Student: The target is a cupin domain-containing protein from Actinomycetes.

Target sequence: MTTTAHYSGPGEGARLPMIDGVHIVKVSAEDTGGVYEVFEVQALRGPAAPPHRSPWAATLYLLEGAVTVQVEGRAFELAAGATISIPAGTANTFEVTSESARFLAFTTGDGAGAFFADFARTVPIDRPFEEIMPLVLAVTERNAVTFAEPAGR

Starting minibinder sequence: MYTFKETFERVLKKIEEAEKVKDNFEELKKVMEEIVEELEEFAKDNPEQLYELAVAIRDSAEVGKFVKNRLRKTLFYFSLAFVLKERQ

Backbone model:
């Protein structure tokens, strides 16, 4: 456990481009001795990714916009100020239903940050789909992120 | 119901509509939802062609980059869902 406080001002932090939105590292696992991480996610309107399971638990806190989160097929419509906790290993995804959204993601351990960094380093998201598809599948697999059956369609 | 070519042309026309209303949130939202519905309907009957359709839309030079950039996530996630289903 670190004895030094970590401060991250508005907009500060490593920016990790993901397909579902930019993930800004506000608090890294190094800052917390591996206990948790905090990300700010900035995303535009768009459909949810296929549902997926992660080895870490997450809690989302919506700051701005509107987001529908699905957890094990149940839909939860978040407004600003709302939170939802997502247990480790449960199928989840999110859809931004406003023009844009901004939310915090609090994750247990150090796995989420490692995954987002690996994804950002490995997947050039602006390249042709045929080029990035196998990279996305490889990155998710090696970080123990698995896809689940689509919910609610 | 619609062929690959028909769907491609319908989607491009709707992208043009979306570009014209891109500064109007509610109108843009409506047209974008219509595009997603067209893609979903095509995918139901032609799941194996969805990736090719997504590439064709991405590579079109005739229509606005703003809307195409916003559709990248949609097109990619639909393509990913198809790939995942084929692996099962």

All structures and outcomes here are computational predictions, not measurements.

After R72→N, how well does this binder bind?

Tutor: Probably less well than before. R72, on binder helix 4, hydrogen-bonds to the backbone of target I125 and R127 and lies against D126 and F129. With asparagine, the binder cannot be placed reliably. The shorter side chain presumably cannot reach that loop. The starting design remains our template, the best design so far.

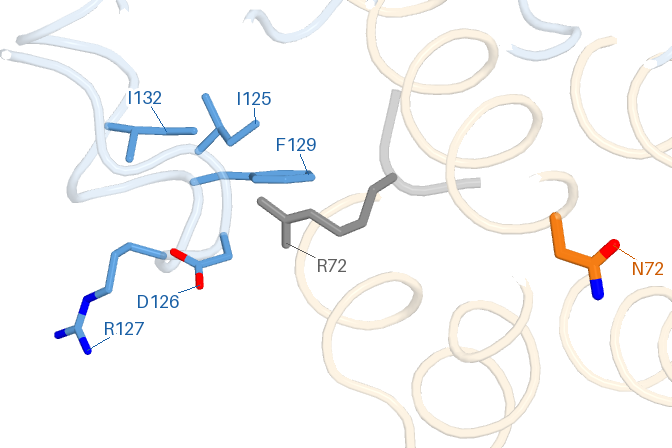
R72→N is overlaid on the template's pose near target I125, D126, R127 and F129, with the old side chain gray, the new one orange and target residues blue. The close-ups each come from a single predicted structure, whose polar contacts are dashed; only those that persist from model to model count as bonds in the text.

Student: How would Y51→D change the interaction with the target?

Tutor: It is predicted to weaken it. Y51, on binder helix 3, rests against target F129 and E130 and hydrogen-bonds to E130. The variant has no dependable binding arrangement, plausibly because aspartate removes the ring and brings a negative charge toward that glutamate.

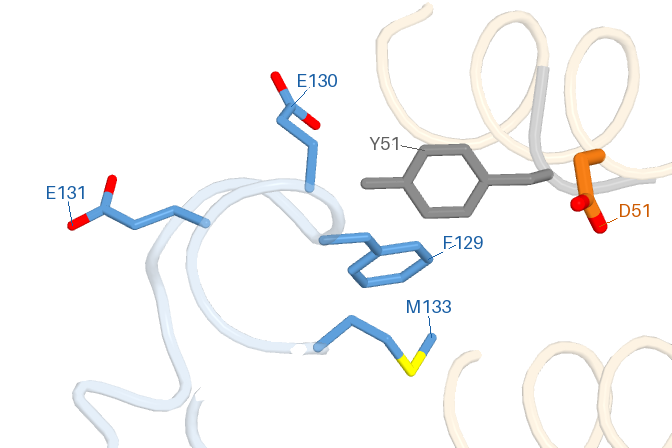
Y51→D is overlaid on the template's pose beside target F129, E130, E131 and M133.

Student: Can you tell me whether T74→Y improves or worsens binding?

Tutor: Neither; it looks neutral in the prediction. Both side chains touch target P47 from binder helix 4, so the ring finds no new partner. Binder K73 gains contact with P47 but loses its hydrogen bond to the target's L44 backbone. The template keeps threonine.

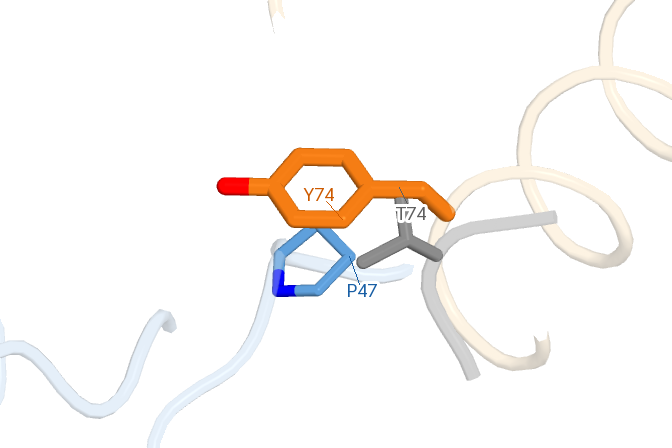
T74→Y is shown with target P47.

Student: Imagine a variant differing from the template only by F25→P/V55→Q. How would its affinity compare?

Tutor: Its predicted affinity is much higher. F25, on binder helix 2, lies against target E99, whereas proline has no consistent partner. On helix 3, V55 grazes target E130 and Q55 grazes P128. Elsewhere, binder L28 reaches target E99, binder Y51 reaches M133, and binder R58 trades its E130 salt bridge and P128 contact for a hydrogen bond to the D126 backbone.

Proline can bend a helix, so the binder may settle differently, but neither substitution can be credited alone. This variant becomes the template.

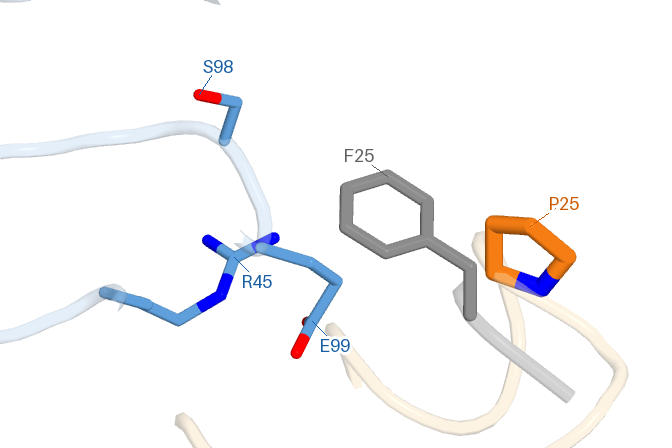
F25→P is shown near target R45, S98 and E99.

Student: Briefly: L84→I and binding?

Tutor: It is predicted to impair it severely. Either residue on binder helix 4 touches target P50 and F147, so the partners don't explain the drop. Isoleucine branches closer to the backbone and may fit that surface less comfortably.

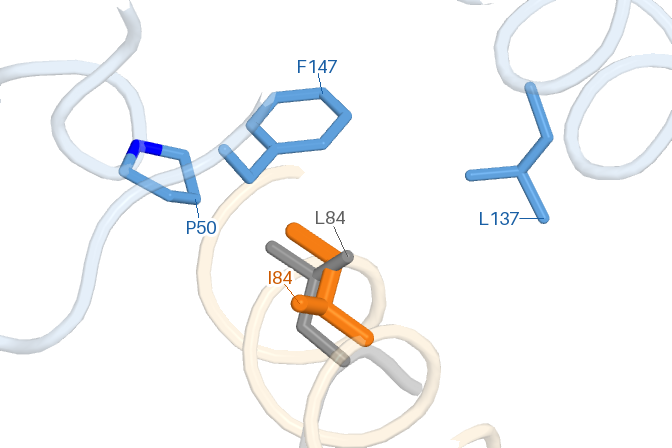
L84→I is shown with target P50, L137 and F147.

Student: Give a verdict on V83→I: tighter, looser or the same?

Tutor: Much looser, as modelled. Binder position 83 touches target M133 either way, while binder Y51 loses M133 and binder R58 loses its bond to the target's D126 backbone. The extra carbon may nudge the helices out of place, though the local contact gives no clear reason.

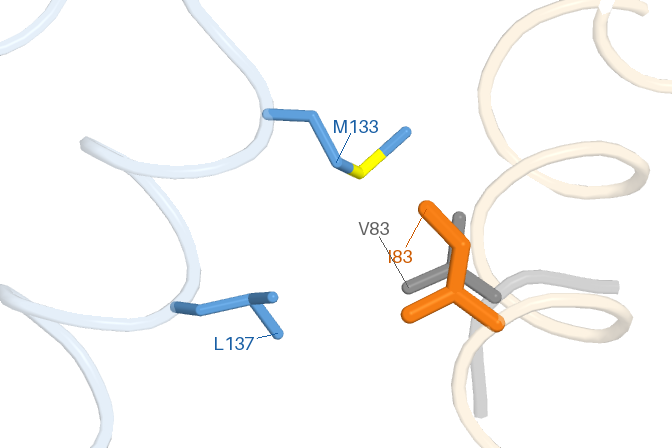
V83→I is shown beside target M133 and L137.

Student: After Q55→F, how well does the binder bind?

Tutor: Probably far less well. Phenylalanine sits against target P128, which glutamine only brushes. However, binder Y51 loses target F129, and binder R58 loses its D126 hydrogen bond. The ring may gain its own contact at its neighbours' expense.

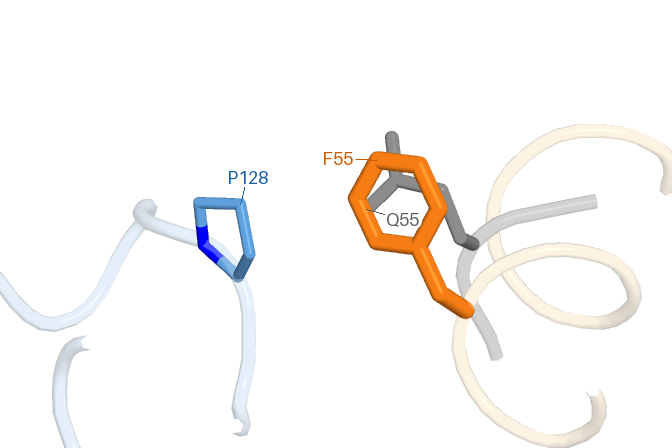
Q55→F is shown with target P128.

Student: How would K29→L change the interaction?

Tutor: It is expected to weaken it greatly. Both residues on binder helix 2 touch target R45. Salt bridges form from binder E33 to target R45 and from binder R58 to target E130, but binder Y51 and A54 lose target M133 and F129, respectively. That nonpolar packing may matter more than the added charge pairs.

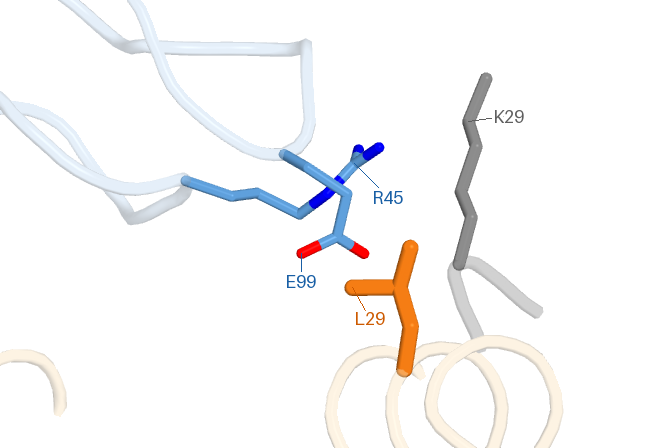
K29→L is shown near target R45 and E99.

Student: Does V83→F improve or worsen binding?

Tutor: Neither, according to the prediction. Valine touches target M133, and phenylalanine extends to P134 and L137 as well. Meanwhile, binder K29 and R70 lose target R45 and L44, so gains and losses may cancel. Since this ring is tolerated, size alone cannot explain the isoleucine result. V83 stays.

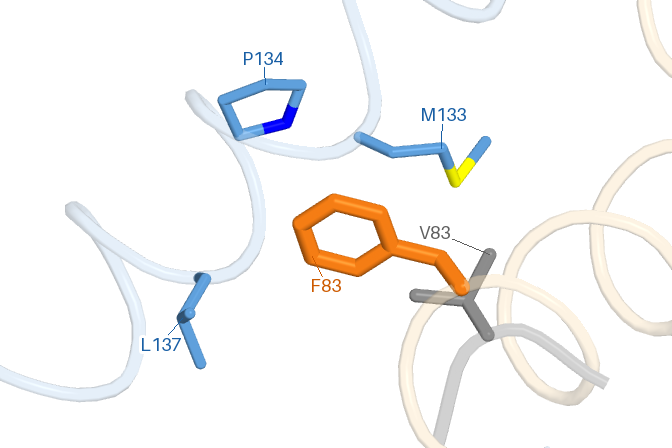
V83→F is shown with target M133, P134 and L137.

Student: Suppose the template changes only by T74→W. How would affinity compare?

Tutor: It is predicted to be much lower. Tryptophan still touches only target P47, while binder Y51 loses target F129 and binder R70 loses L44. Tyrosine is tolerated here in the earlier template, so perhaps the larger double ring is too bulky, or this template is less accommodating.

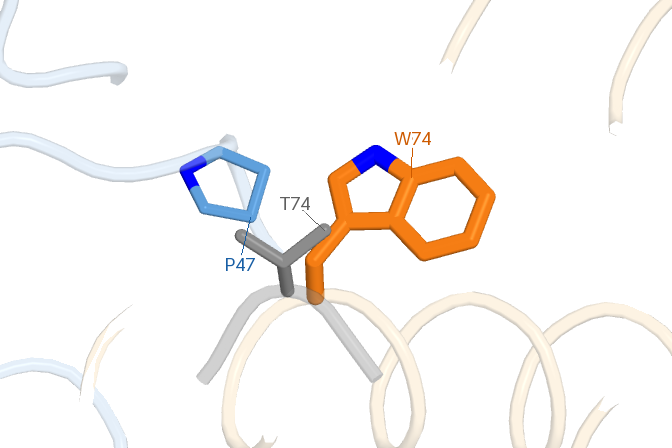
T74→W is shown beside target P47.

Student: In brief, what does L84→Y do to binding?

Tutor: It sharply impairs predicted binding. Tyrosine keeps target F147 and reaches L137 and T146, but gives up leucine's contact with P50. Binder Y51 also loses target F129. Together with the isoleucine variant, this suggests that leucine's particular shape suits the site.

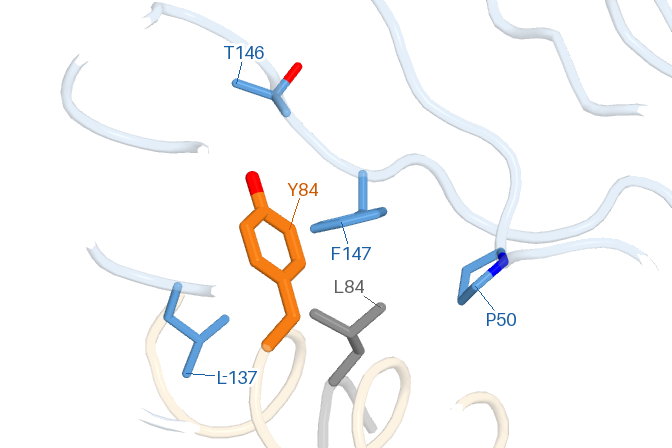
L84→Y is shown with target P50, L137, T146 and F147.

Student: And Y77→I: tighter, looser or the same?

Tutor: Far looser, by prediction. Y77, on binder helix 4, spans two target loops, touching I19 and D20 on one and A48, A49 and P50 on the other. Isoleucine reaches only P47, A48 and A49, and binder R72 also loses its hydrogen bonds to the target backbone. The long ring seems necessary to bridge the loops.

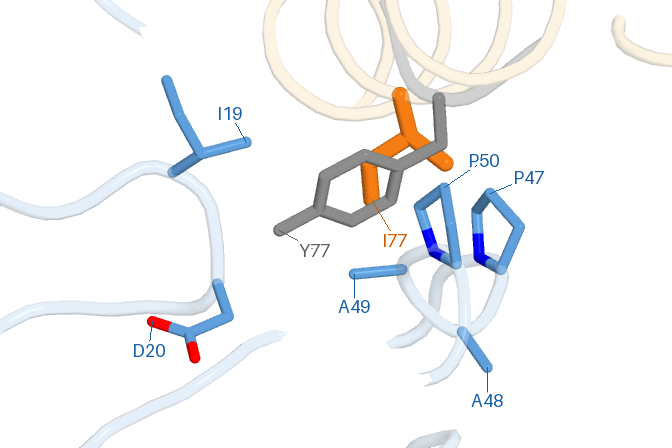
Y77→I is shown with target I19, D20 and P47 through P50.

Student: After L80→I/L84→G, how well does it bind?

Tutor: Probably much less well. Both binder leucines lie against target P50 and F147, and L80 also touches M133. The variant has no reliable placement. Glycine removes a side chain and tends to destabilize helices, while isoleucine changes the branching, but their effects cannot be separated here.

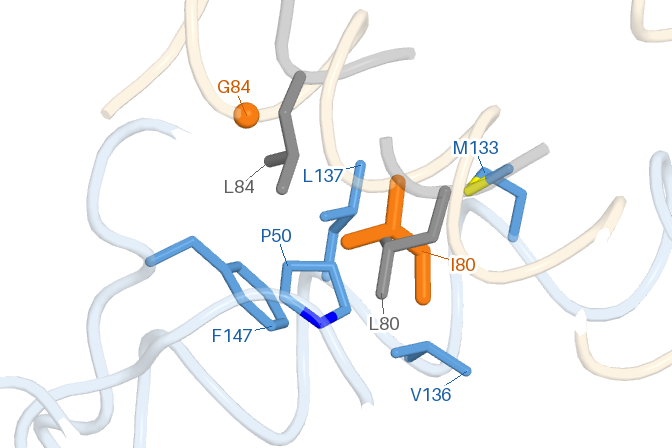
L80→I/L84→G is shown with target P50, M133, V136, L137 and F147.

Student: How would R70→Y change the interaction?

Tutor: It is predicted to strengthen it. R70, on binder helix 4, touches target L44 and forms a salt bridge with E99. Tyrosine instead lies along target R45, G46 and P47, where glycine and proline may offer a good surface for a ring. Binder K29 also gains a salt bridge with target E95, and binder P25 and Q55 settle against R45 and P128. This variant is now the template.

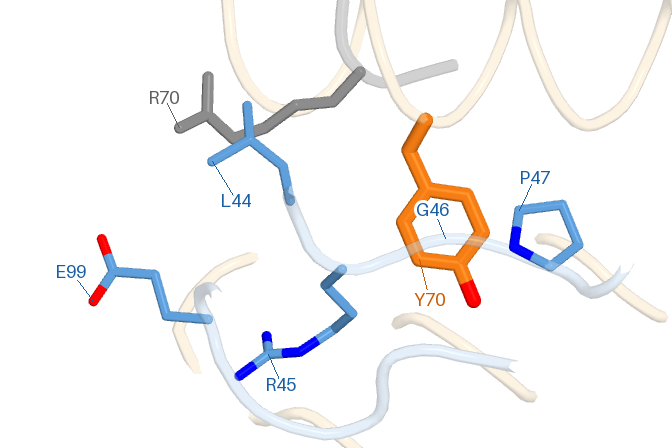
R70→Y is shown with target L44 through P47 and E99.

Student: Can you tell me whether Y51→F improves or worsens binding?

Tutor: It improves predicted binding. Both rings touch target F129, E130 and M133, so the hydroxyl appears dispensable, and removing it may make the ring easier to bury. That fits the aspartate result, where the ring itself is lost. Binder V83 gains target M133, although binder Y77 loses its hydrogen bond to the D20 backbone. F51 joins the template.

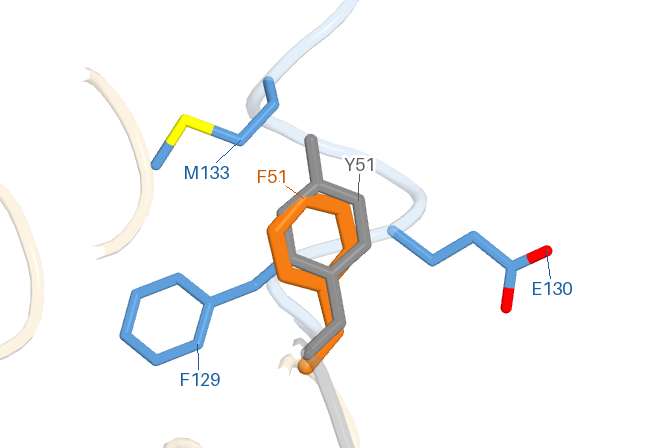
Y51→F is shown beside target F129, E130 and M133.

Student: Imagine that template with only R58→Y. How would its affinity compare?

Tutor: Higher affinity is expected. R58, on binder helix 3, hydrogen-bonds to the backbone of target I125, D126 and R127. Tyrosine rests on target F129 instead, which binder F51 leaves, and binder R72 regains its bonds to I125 and R127. The two arginines may compete for one loop, so replacing R58 could free it for R72. Y58 is carried forward.

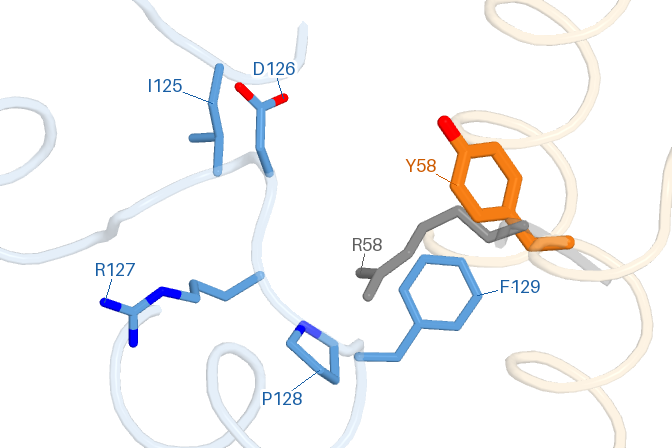
R58→Y is shown with target I125 through F129.

Student: Briefly: Y70→D and binding?

Tutor: Little predicted effect. Aspartate keeps target R45 but loses G46 and P47, while binder F66 moves from target R45 to L44 and E99. A negative charge near R45 may make up for the lost packing, though no salt bridge appears. So a ring isn't essential here, and part of tyrosine's benefit may come from removing arginine's positive charge. The template keeps Y70.

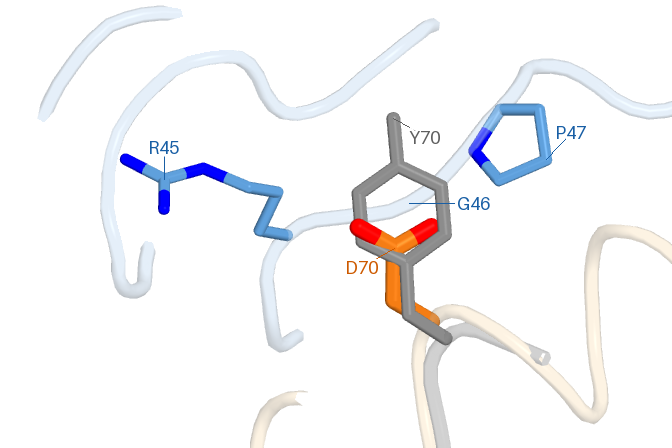
Y70→D is shown with target R45, G46 and P47.

Student: Your verdict on Y58→L: tighter, looser or the same?

Tutor: About the same, as computed. Leucine touches target F129 just as tyrosine does, suggesting that nonpolar contact is enough and aromaticity is optional. Y58 stays in the template.

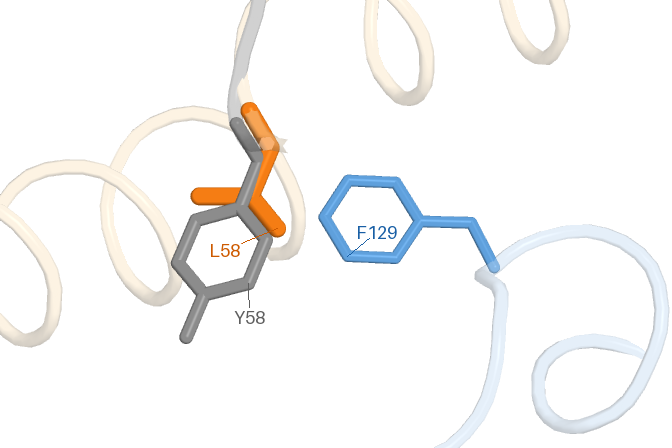
Y58→L is shown beside target F129.

Student: Which design ranks best overall?

Tutor: The one carrying F25→P/Y51→F/V55→Q/R58→Y/R70→Y. It is predicted to bind far better than the start, and its interface is modelled with confidence.

Its sequence: MYTFKETFERVLKKIEEAEKVKDNPEELKKVMEEIVEELEEFAKDNPEQLFELAQAIYDSAEVGKFVKNYLRKTLFYFSLAFVLKERQ

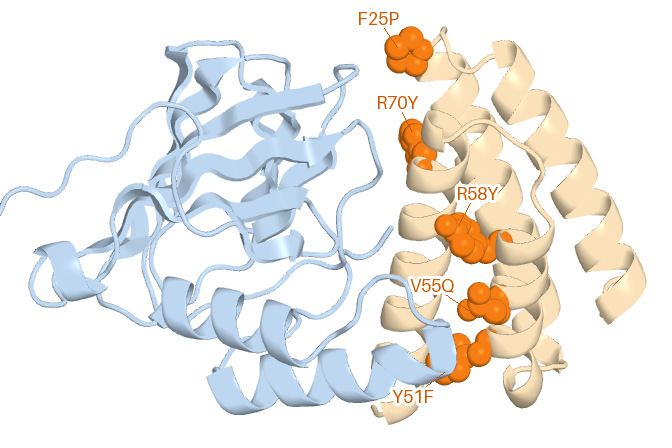
The whole final complex is shown with the target pale blue, the binder pale orange and side chains that differ from the start as orange spheres.

Student: What does this target want from a binder?

Tutor: The predictions favor a largely nonpolar face on binder helix 4. Binder F76 lies among target I19, F129, I132, M133 and V136, though no variant tests it. Beside it, they favor tyrosine at 77 to span target I19 and the loop from P47 to P50, and leucines at 80 and 84 against F147, with firmer evidence for 84. Binder R72 supplies a long side chain that hydrogen-bonds to the target backbone at I125 and R127.

On helix 3, they favor phenylalanine at 51 against target E130 and M133, and tyrosine or leucine at 58 against F129. At binder position 70, near target R45, tyrosine outranks arginine, and aspartate does about as well as tyrosine. Binder P25 and Q55 are supported only as a pair.

They disfavor asparagine at binder position 72, aspartate at 51, isoleucine at 77, 83 or 84, tyrosine at 84, tryptophan at 74, phenylalanine at 55 and leucine at 29. Simply adding bulk or hydrophobic surface is not expected to help, because a new side chain has to fit without displacing the useful contacts around it.